A nanobody against bacterial transaldolase

A tyrosine sits beside a proline in a surface loop of bacterial transaldolase, an enzyme of the pentose phosphate pathway. Together with two histidines, an arginine and neighbouring helical residues, they form the site considered here.

The target sequence: MKLIQDLAKAGVKQNVTALMTLEQVRDVTHALAHGPSAYISVFAGRIADTGCDPLSIMRDALTIMQPYAQLELIWASPRELLNVIQADEIGCHIITVTNDILKKLETIGKDLMEFSLETVKMFRSDAIAAGFELVISEEEAFV

The starting nanobody (VHH): QVQLQESGGGLVQPGGSLRLSCAASGTTLRNNTLGWYRQAPGKERELVASIHDDDWTDYAESVEGRFTISRDNVKNTLYLQMNSLKPEDTAMYYCRDFGTQSWGQGTQVTVSS

Backbone model:
Amino acid sequence: MKLIQDLAKAGVKQNVTALMTLEQVRDVTHALAHGPSAYISVFAGRIADTGCDPLSIMRDALTIMQPYAQLELIWASPRELLNVIQADEIGCHIITVTNDILKKLETIGKDLMEFSLETVKMFRSDAIAAGFELVISEEEAFV
Amino acid sequence: QVQLQESGGGLVQPGGSLRLSCAASGTTLRNNTLGWYRQAPGKERELVASIHDDDWTDYAESVEGRFTISRDNVKNTLYLQMNSLKPEDTAMYYCRDFGTQSWGQGTQVTVSS
Repeated sequence: MKLIQDLAKAGVKQNVTALMTLEQVRDVTHALAHGPSAYISVFAGRIADTGCDPLSIMRDALTIMQPYAQLELIWASPRELLNVIQADEIGCHIITVTNDILKKLETIGKDLMEFSLETVKMFRSDAIAAGFELVISEEEAFV
Repeated sequence: QVQLQESGGGLVQPGGSLRLSCAASGTTLRNNTLGWYRQAPGKERELVASIHDDDWTDYAESVEGRFTISRDNVKNTLYLQMNSLKPEDTAMYYCRDFGTQSWGQGTQVTVSS
């Protein structure tokens, strides 16, 4: 904490990363409160990997940080497209995304009945590509 | 429904004191980060003081040493004690609850001889 505070007083713009607890968010926020613009990165995906719901932690982190308009919260290590929607809903400033999540952006709002059907068709294609032949018992599947 | 109601503003001479209050209903102030903002005519609203859920307090440089933020969890009320007031402190003062993202309607403070 002292190093973060000393760098902030020296005018260094920081991204303080790998945070997972609200206590860490409070301490870093206090250290950055009078400094230049800075980012606080909370590893929401790592929190989720422990079975904890990161959404309440991310909401509370925003509350702690919000007096300081120069500070922005980063939702780091997202695991799924839903995390992008969640970050937007709570007003999180930034979310880091992987290429996999970027590819899924086009599926936002997709009709779930259509998606279910496409998934079934994909399973059939994957079985064929792996050399497994499916026998469809009647004349042809229509959708 | 969350409601914040400021009171305690008024006209005071330079060097005087005022105590602002912000009474809350529909929420508990105990566990939230809270703040006082002010907005002078023609200026942007600025953060003056904040108190966090762990009772850590922070102040704008322009008011440090003169203003004190506090809360009374029994009365569910946020306070701003303003001492050694200057004409530059003239503004509409607002309380804010960052947990609910609520604002009060404001109370006017005017420091004039």

Every structure and binding effect described here is computed, with none measured. Numbering runs sequentially along each chain and follows no antibody scheme. Each round changes the nanobody and is compared with the parent sequence, meaning the best design up to that point.

The first round, T33N+F98L, changes a CDR1 threonine lying against target T63 and P67, and a CDR3 phenylalanine against target T63, Q66 and P67. Might this variant be expected to bind more poorly? Yes, poorer binding is expected, and the parent sequence stays. The variant cannot be placed reliably on the target. Both changes may weaken the cover over target P67, but their effects cannot be separated.

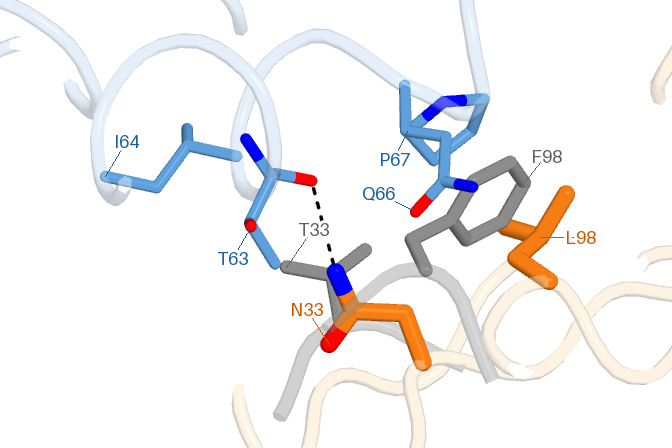
T33N+F98L near target T63, I64, Q66 and P67, with old side chains gray, new ones orange and target residues blue. The close-ups each come from a single predicted structure, whose polar contacts are dashed; the discussion ignores those that don't recur across predictions.

S50R replaces a CDR2 serine that touches target P67 and hydrogen-bonds to target Y68. How does it fare against the parent sequence? It is predicted to fare worse and is dropped. No dependable binding geometry emerges; a long, charged arginine probably fits badly where a small hydroxyl meets the loop.

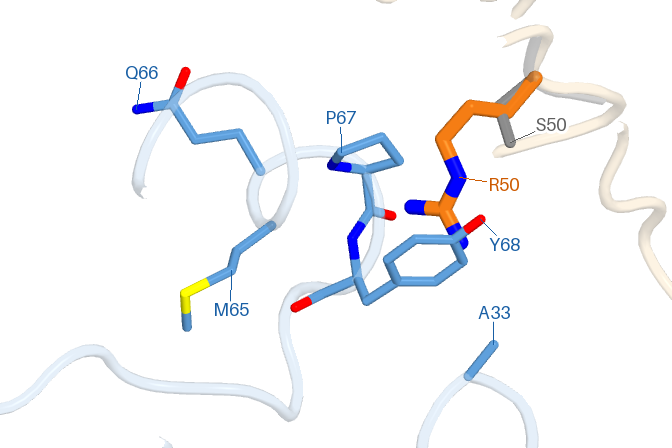
S50R laid onto the earlier design's pose, with target A33, M65, Q66, P67 and Y68.

H52Q+W56I alters two CDR2 rings: the histidine touches and hydrogen-bonds to target Y68, and the tryptophan rests on target H30. Keep or toss, binding-wise? Toss; predicted binding worsens. The new contacts are uncertain, though losing flat side chains opposite the target's rings is a plausible cost.

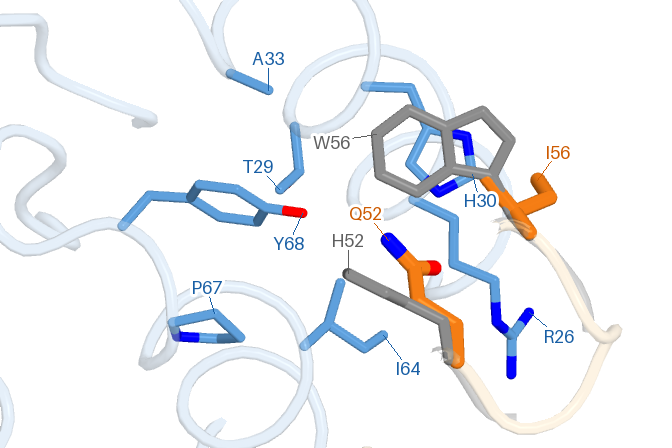
H52Q+W56I laid onto the earlier design's pose, with target R26, T29, H30, A33, I64, P67 and Y68.

T33N+F98P returns to the two binder residues that share target T63 and P67. Should weaker binding be expected? Yes, it is predicted to weaken, so the pair is discarded. No trustworthy placement is found. Proline removes the aromatic ring and restricts the backbone, which could disturb CDR3, but the asparagine may also contribute.

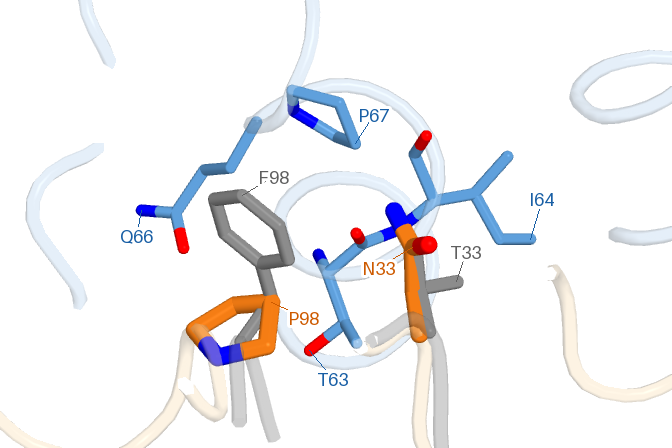
T33N+F98P laid onto the earlier design's pose, with target T63, I64, Q66 and P67.

W56Y+F98W exchanges the binder's ring on target H30 and its ring on target T63, Q66 and P67. How does this variant compare? It fares worse in the prediction and is set aside, its position on the target unresolved. Aromatic character alone seems insufficient at one or both positions, where size and shape may also count.

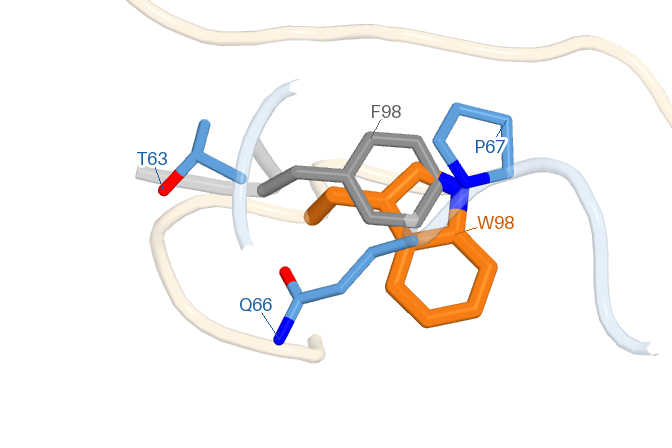
F98W with target T63, Q66 and P67.

D54E lengthens a CDR2 aspartate that only grazes target R26 and H30. Is this one to keep or toss? Toss; modelled binding worsens. The charge is unchanged and the variant has no clear docking position, so the contacts do not explain the result.

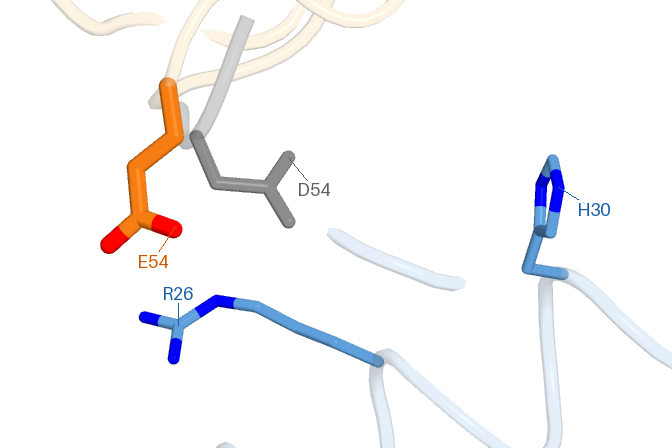
D54E with target R26 and H30.

D53N+G99V changes a CDR2 aspartate that forms a salt bridge with target R26, and a CDR3 glycine that brushes target T63. Might binding be poorer? Yes, poorer binding is predicted, and neither change is retained. The bound arrangement is uncertain. Neutral asparagine cannot form the salt bridge, and valine restricts a flexible backbone position, so either could be responsible.

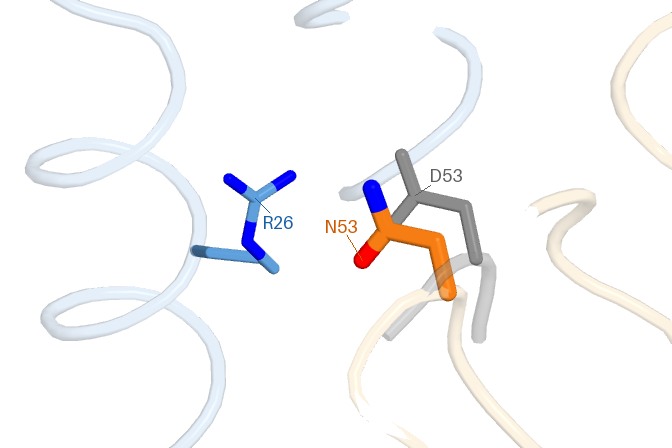
D53N with target R26.

R30S+T33I changes two CDR1 residues: binder R30 has no lasting target contact, while binder T33 meets target T63 and P67. How does the variant fare beside the parent sequence? It is predicted to fare better, and both changes carry forward. Binder S30 also lacks a steady contact, while I33 lies against target T63 and I64. Isoleucine plausibly suits this nonpolar patch of helix, although the round does not isolate its contribution.

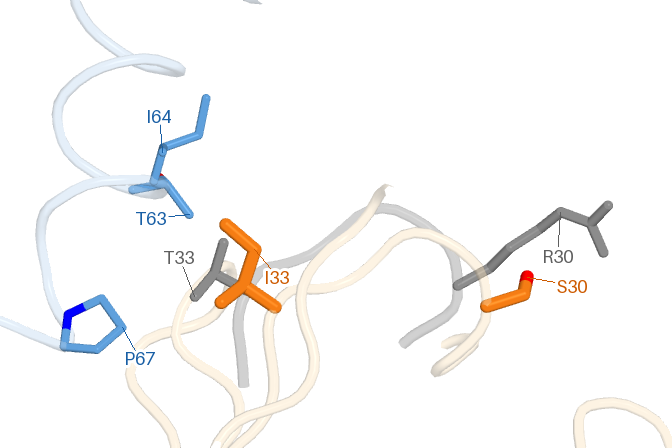
R30S+T33I with target T63, I64 and P67.

H52Y replaces the CDR2 histidine that touches and hydrogen-bonds to target Y68. Keep or toss? Keep; predicted binding improves greatly, and Y52 joins the parent sequence. The tyrosine contacts target H30, I64, P67 and Y68 and hydrogen-bonds to the backbone of target I64. Binder W56 and framework residue L47 also gain contact with target Y68. The longer ring probably fills the space between the helices and the loop, with the hydrogen bond holding it in place.

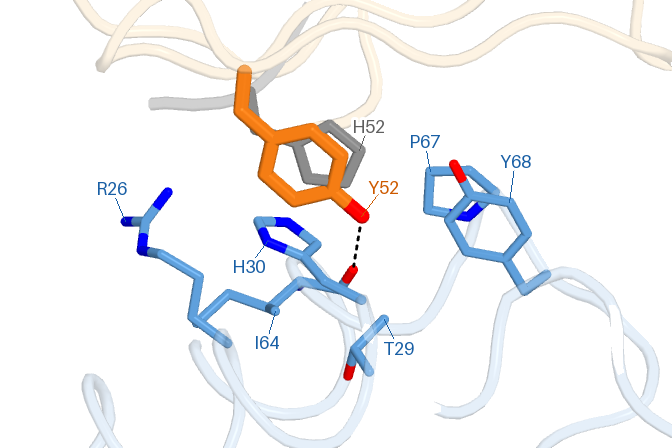
H52Y with target R26, T29, H30, I64, P67 and Y68.

Y52F+F98D takes the hydroxyl from that tyrosine and puts an acid in place of the binder ring now on target Q66 and P67. Might this variant be expected to bind more poorly? Yes, far poorer binding is expected, and it is dropped. It cannot be positioned with confidence. Phenylalanine cannot make the side-chain hydrogen bond to target I64, and aspartate is a poor partner for proline's nonpolar ring; both may matter.

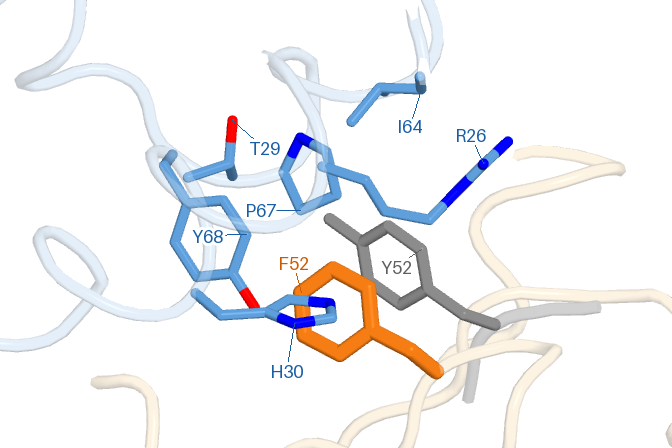
Y52F with target R26, T29, H30, I64, P67 and Y68.

D54T replaces a CDR2 aspartate that, in the current parent sequence, forms a salt bridge with target R26. How does it fare? Far worse, by prediction, so the aspartate stays. Although no reliable complex emerges, this single change suggests that the charge pairing matters. Threonine's branched side chain might also strain the CDR2 turn.

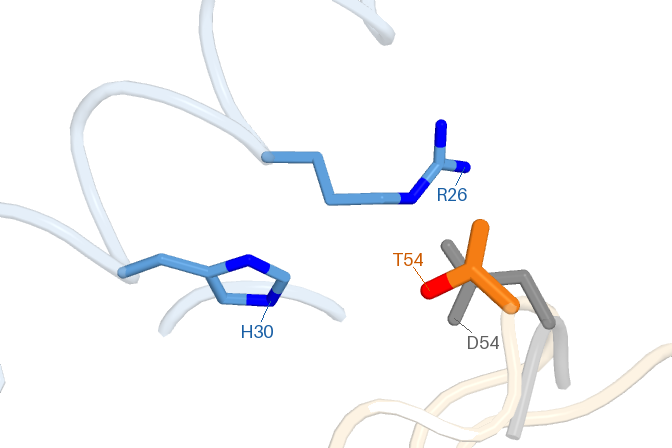
D54T with target R26 and H30.

Y52V+D54H changes both the binder tyrosine nestled among target H30, I64, P67 and Y68 and the aspartate paired with target R26. Keep or toss, as far as binding goes? Toss; computed binding worsens sharply. The new contacts cannot be read with any certainty. Valine probably lacks the tyrosine's reach, and histidine offers the arginine no negative charge.

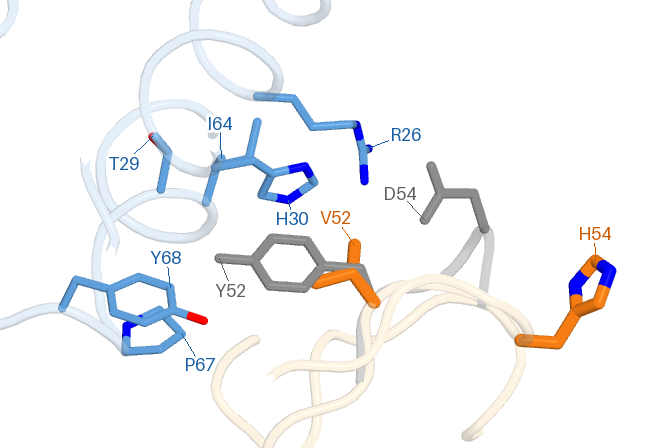
Y52V+D54H laid onto the earlier design's pose, with target R26, T29, H30, I64, P67 and Y68.

D55G+G99N changes a CDR2 aspartate with no persistent target contact and the CDR3 glycine that skims target T63. Is poorer binding to be expected? No; the variant is predicted to bind better and becomes the parent sequence. Binder N99 now rests against target T63, and binder R96 gains a hydrogen bond to target Q66. Binder G55 makes no steady contact. The gain could come from the added CDR3 contacts, from glycine easing the CDR2 turn, or from both.

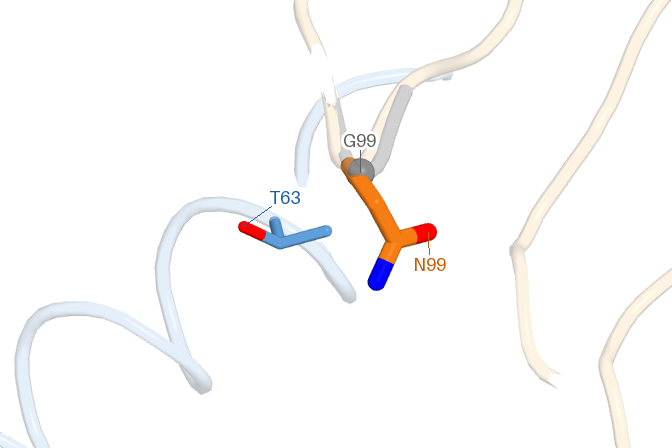
G99N with target T63.

Y52E+D54W puts an acid where the binder's tyrosine bonds to the target I64 backbone, and a ring where its aspartate pairs with target R26. How does this compare with the parent sequence? It is predicted to fare worse and is not kept. Binder E52 forms a salt bridge with target R26 and touches and hydrogen-bonds to target H30, while W54 lies against both. However, binder L47 loses its contact with target Y68, and S50 its hydrogen bond to it. The new helix contacts apparently do not make up for those lost at the loop.

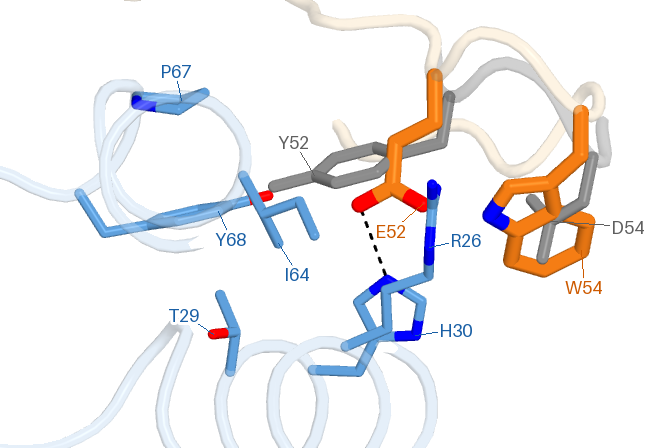
Y52E+D54W with target R26, T29, H30, I64, P67 and Y68.

F98M replaces the CDR3 ring on target Q66 and P67 with a flexible, sulfur-containing chain. Keep or toss? Either; predicted binding is about the same, and the parent sequence retains F98. Methionine touches the same residues and adds a backbone hydrogen bond with target Q66. An aromatic ring therefore seems dispensable here if the replacement covers the same surface.

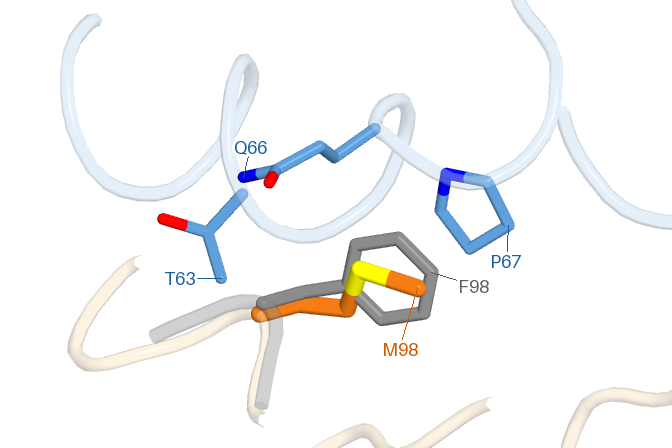
F98M with target T63, Q66 and P67.

Y52D+D54Y swaps the binder tyrosine spanning target H30, I64, P67 and Y68 with the aspartate facing target R26. Might the swap bind more poorly? Yes, poorer binding is expected, and the parent sequence stands. Binder D52 hydrogen-bonds to target H30 and Y54 leans on target R26, but binder L47 and W56 both lose contact with target Y68. The composition is unchanged, which suggests that the placement of ring and acid is what counts.

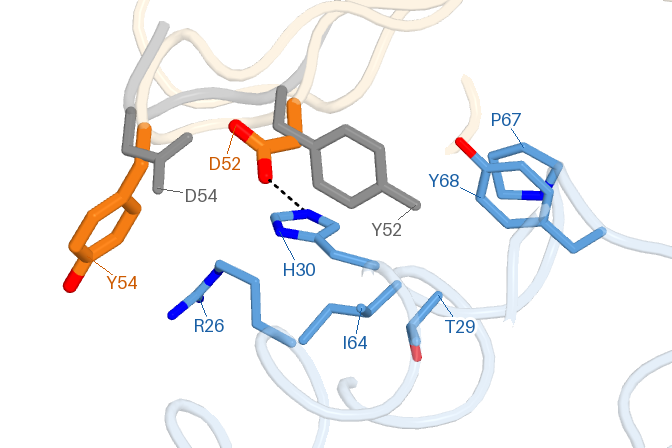
Y52D+D54Y with target R26, T29, H30, I64, P67 and Y68.

W56Q+D58N changes the CDR2 tryptophan lying on target H30 and Y68, and the aspartate that touches target H34 and hydrogen-bonds to both H34 and Y68. How does the variant fare? Far worse in the prediction, and it is discarded. Binder Q56 touches and hydrogen-bonds to target H30 but no longer reaches Y68. Binder N58 touches target Y68 but makes neither of the aspartate's hydrogen bonds. Losing the broad ring, those bonds or both probably accounts for the drop.

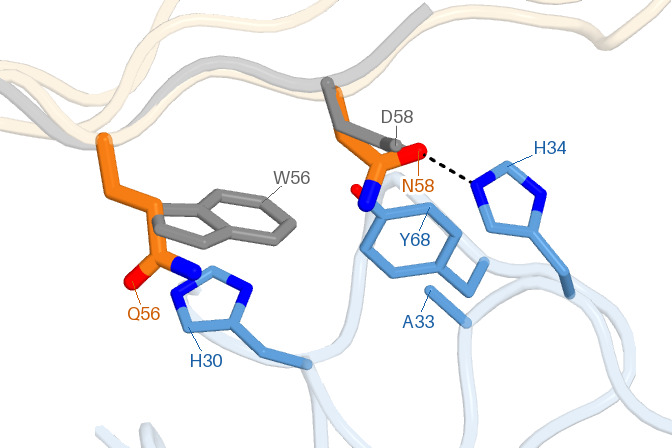
W56Q+D58N with target H30, A33, H34 and Y68.

The best design overall carries R30S+T33I+H52Y+D55G+G99N. It is predicted to bind far better than the starting nanobody, with moderate confidence in the modelled interface.

Its sequence: QVQLQESGGGLVQPGGSLRLSCAASGTTLSNNILGWYRQAPGKERELVASIYDDGWTDYAESVEGRFTISRDNVKNTLYLQMNSLKPEDTAMYYCRDFNTQSWGQGTQVTVSS

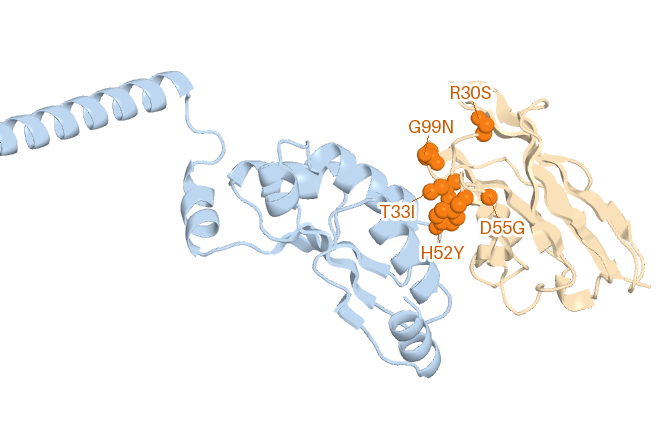
The whole final complex, with the target pale blue, the binder pale orange and side chains that differ from the start as orange spheres.

The predictions favour a binder that surrounds target P67 and Y68 while reaching the neighbouring helices. The clearest preference is for tyrosine at binder position 52, where it spans target H30, I64, P67 and Y68 and hydrogen-bonds to the I64 backbone. Around target Y68, the favoured binder has a small hydroxyl at 50, leucine at 47, a broad tryptophan at 56 and an aspartate at 58 that also bonds to target H34.

On one flank, the predictions favour binder aspartates at 53 and 54 facing target R26, with the evidence from single changes resting on 54. On the other, they favour a nonpolar isoleucine at 33 against target T63 and I64, and phenylalanine or methionine at 98 against target Q66 and P67. Binder N99 and R96 complete that edge, though the predicted benefits of I33 and N99 are each seen only alongside a second change.

The predictions argue against arginine at binder position 50, glutamate or threonine at 54, and exchanging the places of ring and acid at 52 and 54. They also disfavour replacing binder W56 and D58 together with amides and, more broadly, gaining contacts at target R26 or H30 at the expense of those around target Y68.